Engineer: The target is the phage-related pyocin activator protein PrtN from Neisseriales, possibly just one domain of it: MSRTAFLLMAQYEKPLIPLESAAADFLGISARLAKERAAAGTLPFPTMRLADSQKAPRLVHVDDLAKWIDETREDARKQWERSQV

The starting nanobody, numbered sequentially like the target, is: QVQLQESGGGLVQAGGSLRLSCAASGRTDIISITGWFRQAPGKEREFVATIYYFNGITYYTDSVKGRFTISRDNAKNTVYLQMNSLKPDDTAVYYCAALIRYLRNASSASLYDYWGQGTQVTVSS

Computed backbone of the complex, before any changes:
Amino acid sequence: MSRTAFLLMAQYEKPLIPLESAAADFLGISARLAKERAAAGTLPFPTMRLADSQKAPRLVHVDDLAKWIDETREDARKQWERSQV
Amino acid sequence: QVQLQESGGGLVQAGGSLRLSCAASGRTDIISITGWFRQAPGKEREFVATIYYFNGITYYTDSVKGRFTISRDNAKNTVYLQMNSLKPDDTAVYYCAALIRYLRNASSASLYDYWGQGTQVTVSS
Repeated sequence: MSRTAFLLMAQYEKPLIPLESAAADFLGISARLAKERAAAGTLPFPTMRLADSQKAPRLVHVDDLAKWIDETREDARKQWERSQV
Repeated sequence: QVQLQESGGGLVQAGGSLRLSCAASGRTDIISITGWFRQAPGKEREFVATIYYFNGITYYTDSVKGRFTISRDNAKNTVYLQMNSLKPDDTAVYYCAALIRYLRNASSASLYDYWGQGTQVTVSS
């Protein structure tokens, strides 16, 4: 578990975050668009359901969310460093 | 279904600047990555720059770093390529492309789902 995943678990108090919450907190898109993108595979992290039902919530594991956050942070730092000529 | 329309190409002297625009229409809410590619006569289509929809992170091919800037407007339906310090070697047809899938490495033209028709950029000495 990465340091970011640990901090996400401290914030959410669970290892699996509802997609709607992750979308609102990190992507700034509606729940409707988040579900549509999840079905199409066009989100920057994987999602899952724990039951074979359309009623089951889509969830994001903190490790997968943390991976995307850490990759974004690394790329943002590189871009920022290039602008500090 | 996504449609892309490039504009802003033209003839410019070496050392000059141009700003290309890529207007997206249709299902633009499913785009994950927008890229610029270019193709000079007799050459394969070459990666120039990409911008990621969610986090705005950008990547550039080495030959344009420091001279070209890809950006997105507040409406997020138009992506720009600001081209400064232009060289004759930058002469090409420039294409805008949209990738629906989220991919960590999006520098290959074969990955992209939708393409514009291209705009000609000619840099004279």

Analyst: Every structure and outcome here reflects a model's prediction of the interface, with nothing measured in a lab.

Engineer: Binder I31 in CDR1 makes a backbone hydrogen bond to target R37. Does I31V push affinity up or down?

Analyst: Neither, the prediction suggests, so the starting design remains the baseline. Valine keeps that bond, which probably depends little on the side chain.

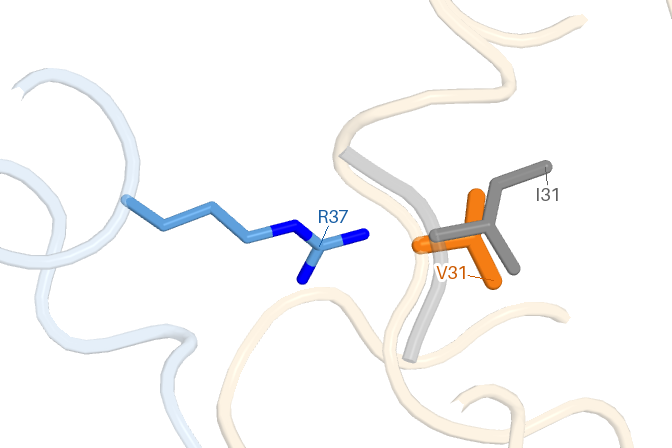
I31V beside target R37, with the old side chain gray, the new one orange and the target blue. Each close-up shows one of several predicted models, with close polar atoms joined by dashes; only those that persist from model to model count as bonds in the text.

Engineer: F54 in CDR2 nestles among target L27, I29, R37 and P44, while I100 in CDR3 rests on target T42. How would F54Y/I100Q fare?

Analyst: Likely worse than the baseline, with no reliable placement on the target. Both mutations add polar groups where nonpolar side chains make contact, but their effects can't be separated.

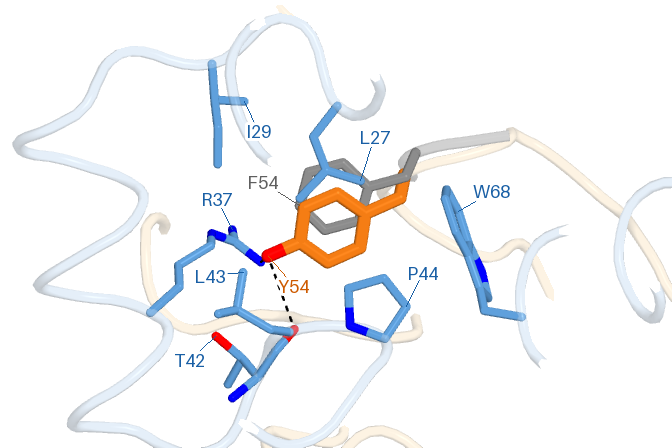
F54Y with target L27, I29, R37 and P44 among its neighbors.

Engineer: Binder N105 in CDR3 has no consistent target contact. Is N105S better, worse or a tie?

Analyst: A predicted tie. Serine finds no steady partner either.

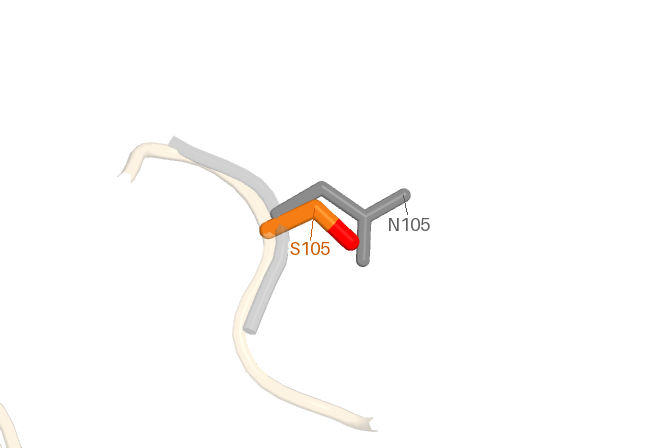
N105S, with no target residue near enough to draw.

Engineer: D29 in CDR1 touches target L33 and bonds to R37 through the backbone, but lies near the like-charged E36. With F54 in its usual pocket, how do you rate D29S/F54Y?

Analyst: Most likely harmful, and the pose becomes uncertain. Both pairs containing F54Y fall back, so its hydroxyl may suit that largely nonpolar pocket poorly, though it isn't isolated.

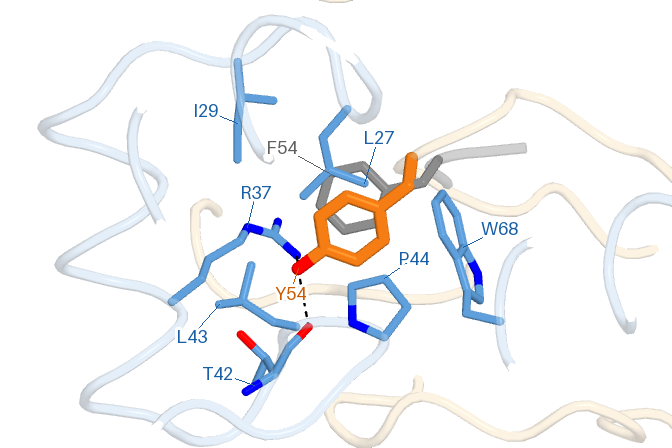
F54Y amid target residues including L27, I29, R37 and P44.

Engineer: R104 in CDR3 lies against target E71 and forms a salt bridge with D75. Does R104G retain, exceed or fall short of baseline binding?

Analyst: It is predicted to fall far short, with no dependable pose. Glycine removes the positive charge facing an acidic helix and may also loosen the loop.

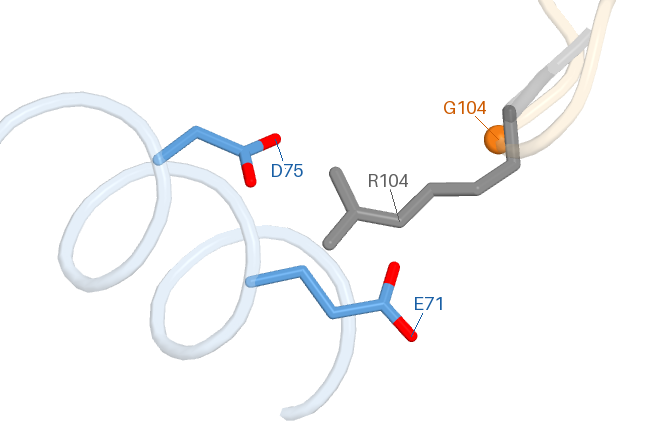
R104G opposite target E71 and D75.

Engineer: Back at binder N105, which has no steady contact, does N105Y raise or lower affinity?

Analyst: It raises predicted affinity and becomes the baseline. Tyrosine makes no steady contact itself, but binder T58 gains a hydrogen bond to target Q79, and binder R104 a salt bridge to target E71. The effect may be indirect, through loop shape.

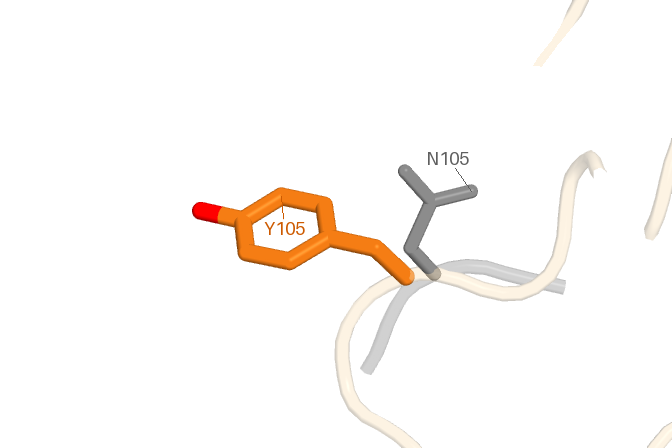
N105Y, with no target residue within drawing range.

Engineer: Binder I31 has its backbone bond to target R37, and Y59 in CDR2 touches and hydrogen-bonds to target D75. How would I31T/Y59L compare?

Analyst: Likely on par, so the baseline stands. Threonine keeps the backbone bond, while leucine loses hold of D75, suggesting that this contact is dispensable.

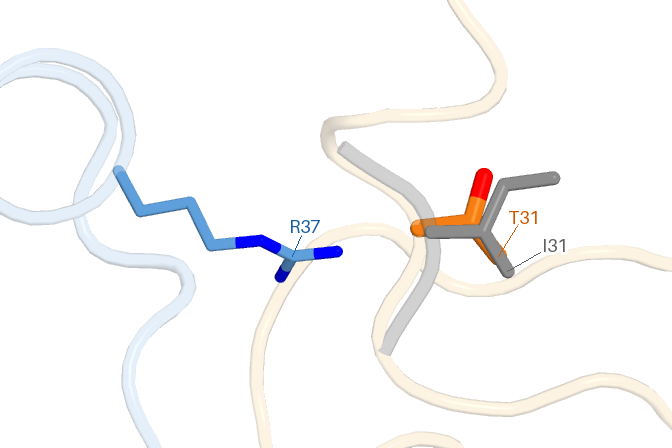
I31T next to target R37.

Engineer: F54T/Y59L alters the binder's ring in the target's L27 pocket and its tyrosine on target D75. Better, worse or tie?

Analyst: Worse, by prediction. T54 only grazes target L27 and W68, and L59 has no steady partner. Binder T58 gains a backbone bond to target R82, but binder D29, S32 and N55 each lose a contact. Since Y59L is tolerated alongside I31T, I suspect an underfilled pocket, without proof.

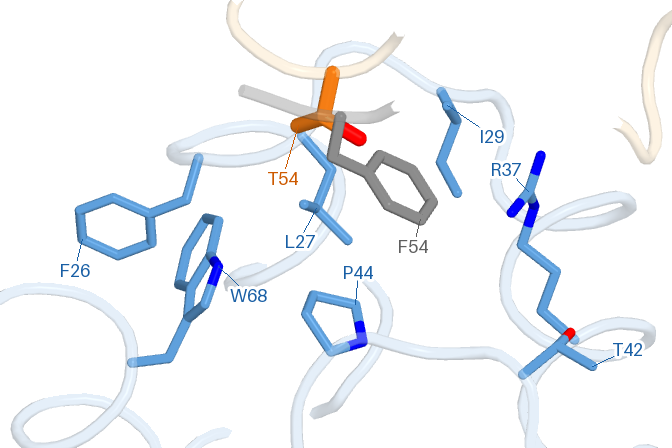
F54T surrounded by target residues including L27, I29, P44 and W68.

Engineer: Binder L103 in CDR3 has no lasting target contact. What is your rating of L103H?

Analyst: Most likely neutral. Histidine also stays unengaged. Binder F54 picks up target L43, while binder R27 and D29 lose their contacts with target E36 and L33 respectively.

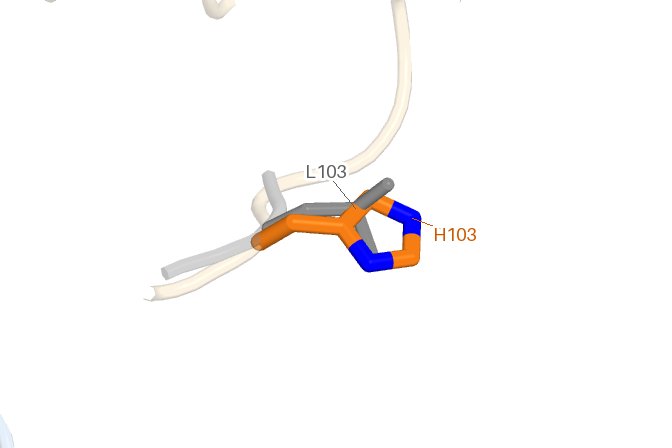
L103H, with no target residue close enough to show.

Engineer: In CDR3, I100 rests on target T42, and R101 brushes target G41 and T42. Does I100L/R101K match, exceed or trail the baseline?

Analyst: It far exceeds it in predicted binding and is carried forward. Both new residues touch that target loop only lightly, and binder T58 loses its bond to target Q79. The contacts don't explain the gain, and neither mutation can take sole credit.

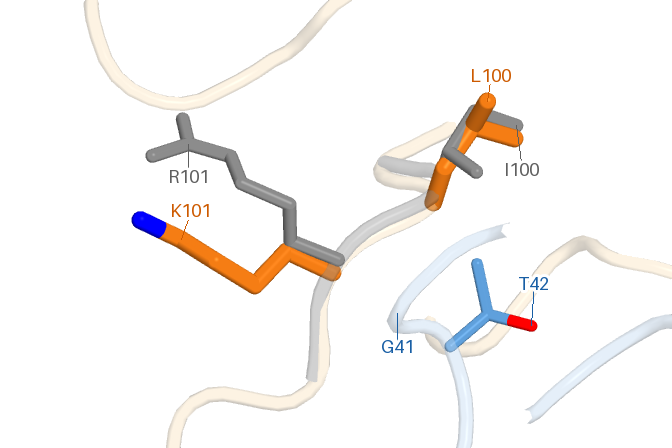
I100L and R101K beside target G41 and T42.

Engineer: Binder L100 skims target T42, and Y102 in CDR3 lies against target P44 and W68. Does L100D/Y102K move affinity up or down?

Analyst: Sharply down in the prediction, with no trustworthy pose. Putting charges in place of a leucine and an aromatic ring plausibly disrupts nonpolar packing, though either could be responsible.

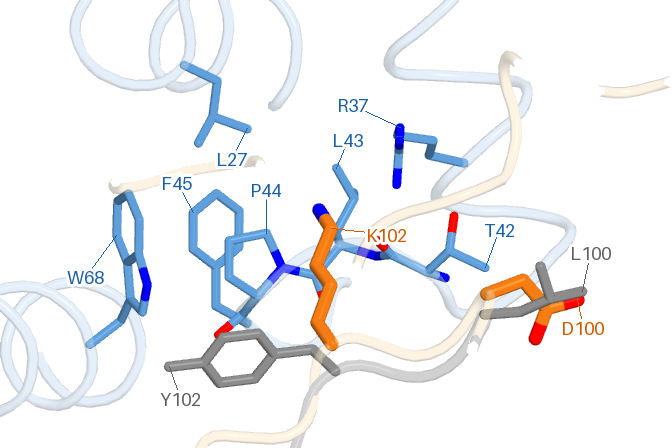
L100D and Y102K overlaid on the baseline pose, near target T42, P44 and W68.

Engineer: I30 in CDR1 makes only glancing contact with target R37, A40 and T42. How would the binder do with I30W?

Analyst: Likely level with the baseline. Tryptophan leans on A40 and makes a backbone bond to R37, but binder Y53 loses its contact with R37, perhaps offsetting the gain.

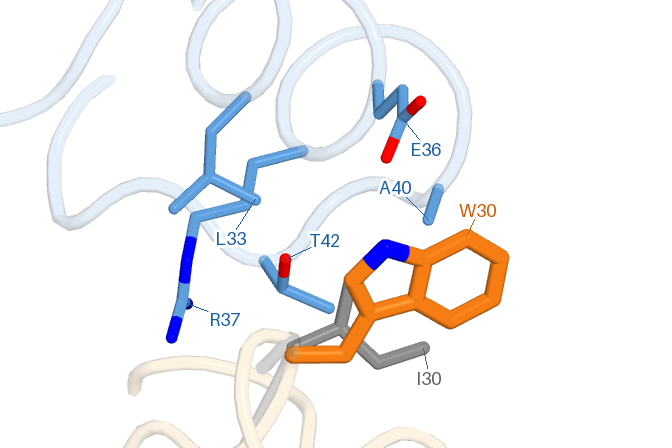
I30W near target L33, E36, R37, A40 and T42.

Engineer: Binder Y59 bonds to target D75, and binder Y102 covers target P44 and W68. How would you tag Y59N/Y102G?

Analyst: Far worse, as modelled. Neither replacement keeps a steady contact. Losing the D75 bond is tolerated in an earlier step, so the missing Y102 ring is my suspect, although no variant changes it alone.

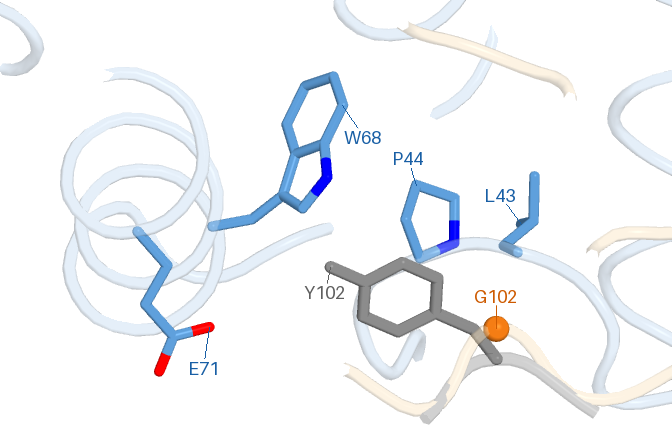
Y102G facing target L43, P44, W68 and E71.

Engineer: Binder I30 still only brushes target R37, A40 and T42. How does I30V rate?

Analyst: Neutral, most likely. Valine settles against T42, apparently adding too little to matter.

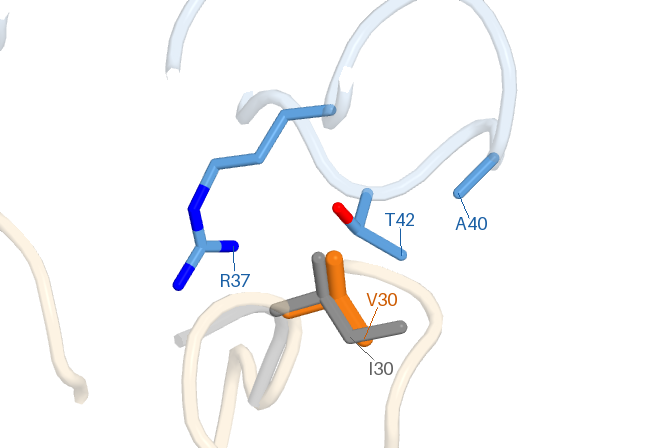
I30V alongside target R37, A40 and T42.

Engineer: Binder K101 lightly touches target G41 and T42. Does K101D keep, beat or miss the baseline's binding?

Analyst: It is expected to miss by a wide margin, and no clear pose emerges. Such light contacts don't explain that. Charge reversal may disturb CDR3 or disfavor approach to the target's acidic patches.

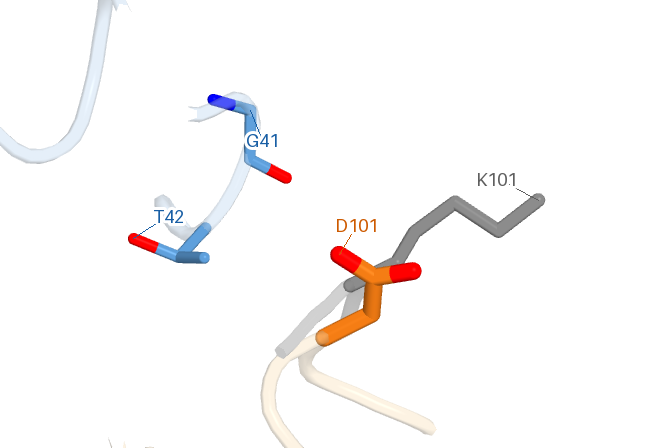
K101D by target G41 and T42.

Engineer: R27 in CDR1 forms a salt bridge with target E36, and N55 in CDR2 touches and hydrogen-bonds to target T72. Which way does R27S/N55L push affinity?

Analyst: Steeply down, the model predicts. The salt bridge disappears, and leucine touches T72 without bonding. Binder I57 also slips off target D75 and A76. New hydrogen bonds from binder S32 and Y102 to target R37 and W68 don't appear to compensate. Either mutation could be the cause.

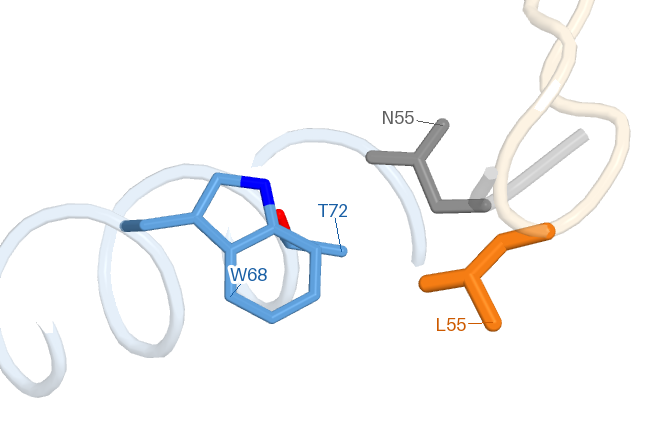
N55L near target W68 and T72.

Engineer: With binder I30 grazing target R37, A40 and T42, how would I30L compare with the baseline?

Analyst: Likely better, so it is kept. Leucine sits against both R37 and A40. Its shape may give reach that isoleucine and valine lack, without tryptophan's bulk.

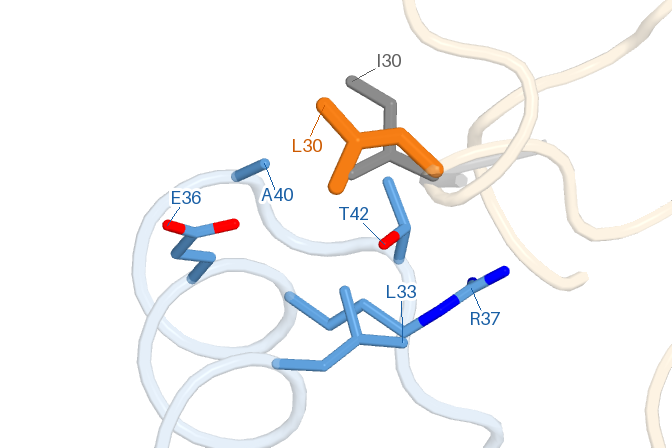
I30L among target L33, E36, R37, A40 and T42.

Engineer: Which design comes out best overall?

Analyst: The one carrying I30L/I100L/R101K/N105Y, predicted to bind far better than the start, with a confidently modelled interface: QVQLQESGGGLVQAGGSLRLSCAASGRTDLISITGWFRQAPGKEREFVATIYYFNGITYYTDSVKGRFTISRDNAKNTVYLQMNSLKPDDTAVYYCAALLKYLRYASSASLYDYWGQGTQVTVSS

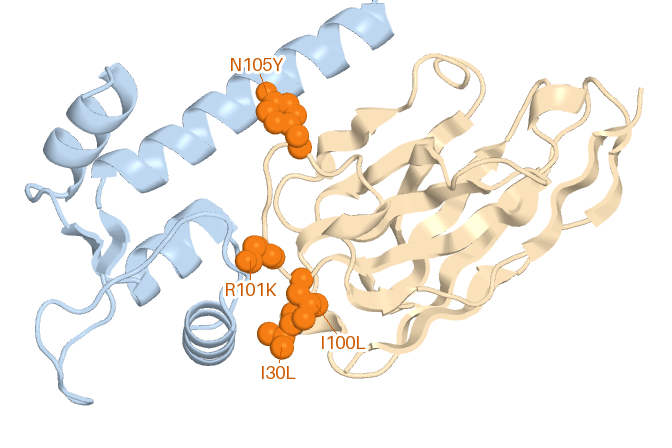
The final complex, with the target pale blue, the binder pale orange and the changed side chains as orange spheres.

Engineer: What does this target want from a binder?

Analyst: The predictions favor arginine at binder 104, facing target E71, E74 and D75, and leucine at binder 30, against target R37 and A40. They also favor binder L100 with K101, and Y105, although direct contacts explain little there.

Evidence from paired mutations supports phenylalanine at binder 54 in the target's L27, I29, R37 and P44 pocket, and an aromatic ring at binder 102 over target P44 and W68. It also supports retaining binder R27 and N55 as polar partners for target E36 and T72. Binder positions 31, 59 and 103 look more forgiving.

The modelled results argue against removing the side chain at 104, putting an acid at 101, or making the residues at 54 and 102 smaller or more polar.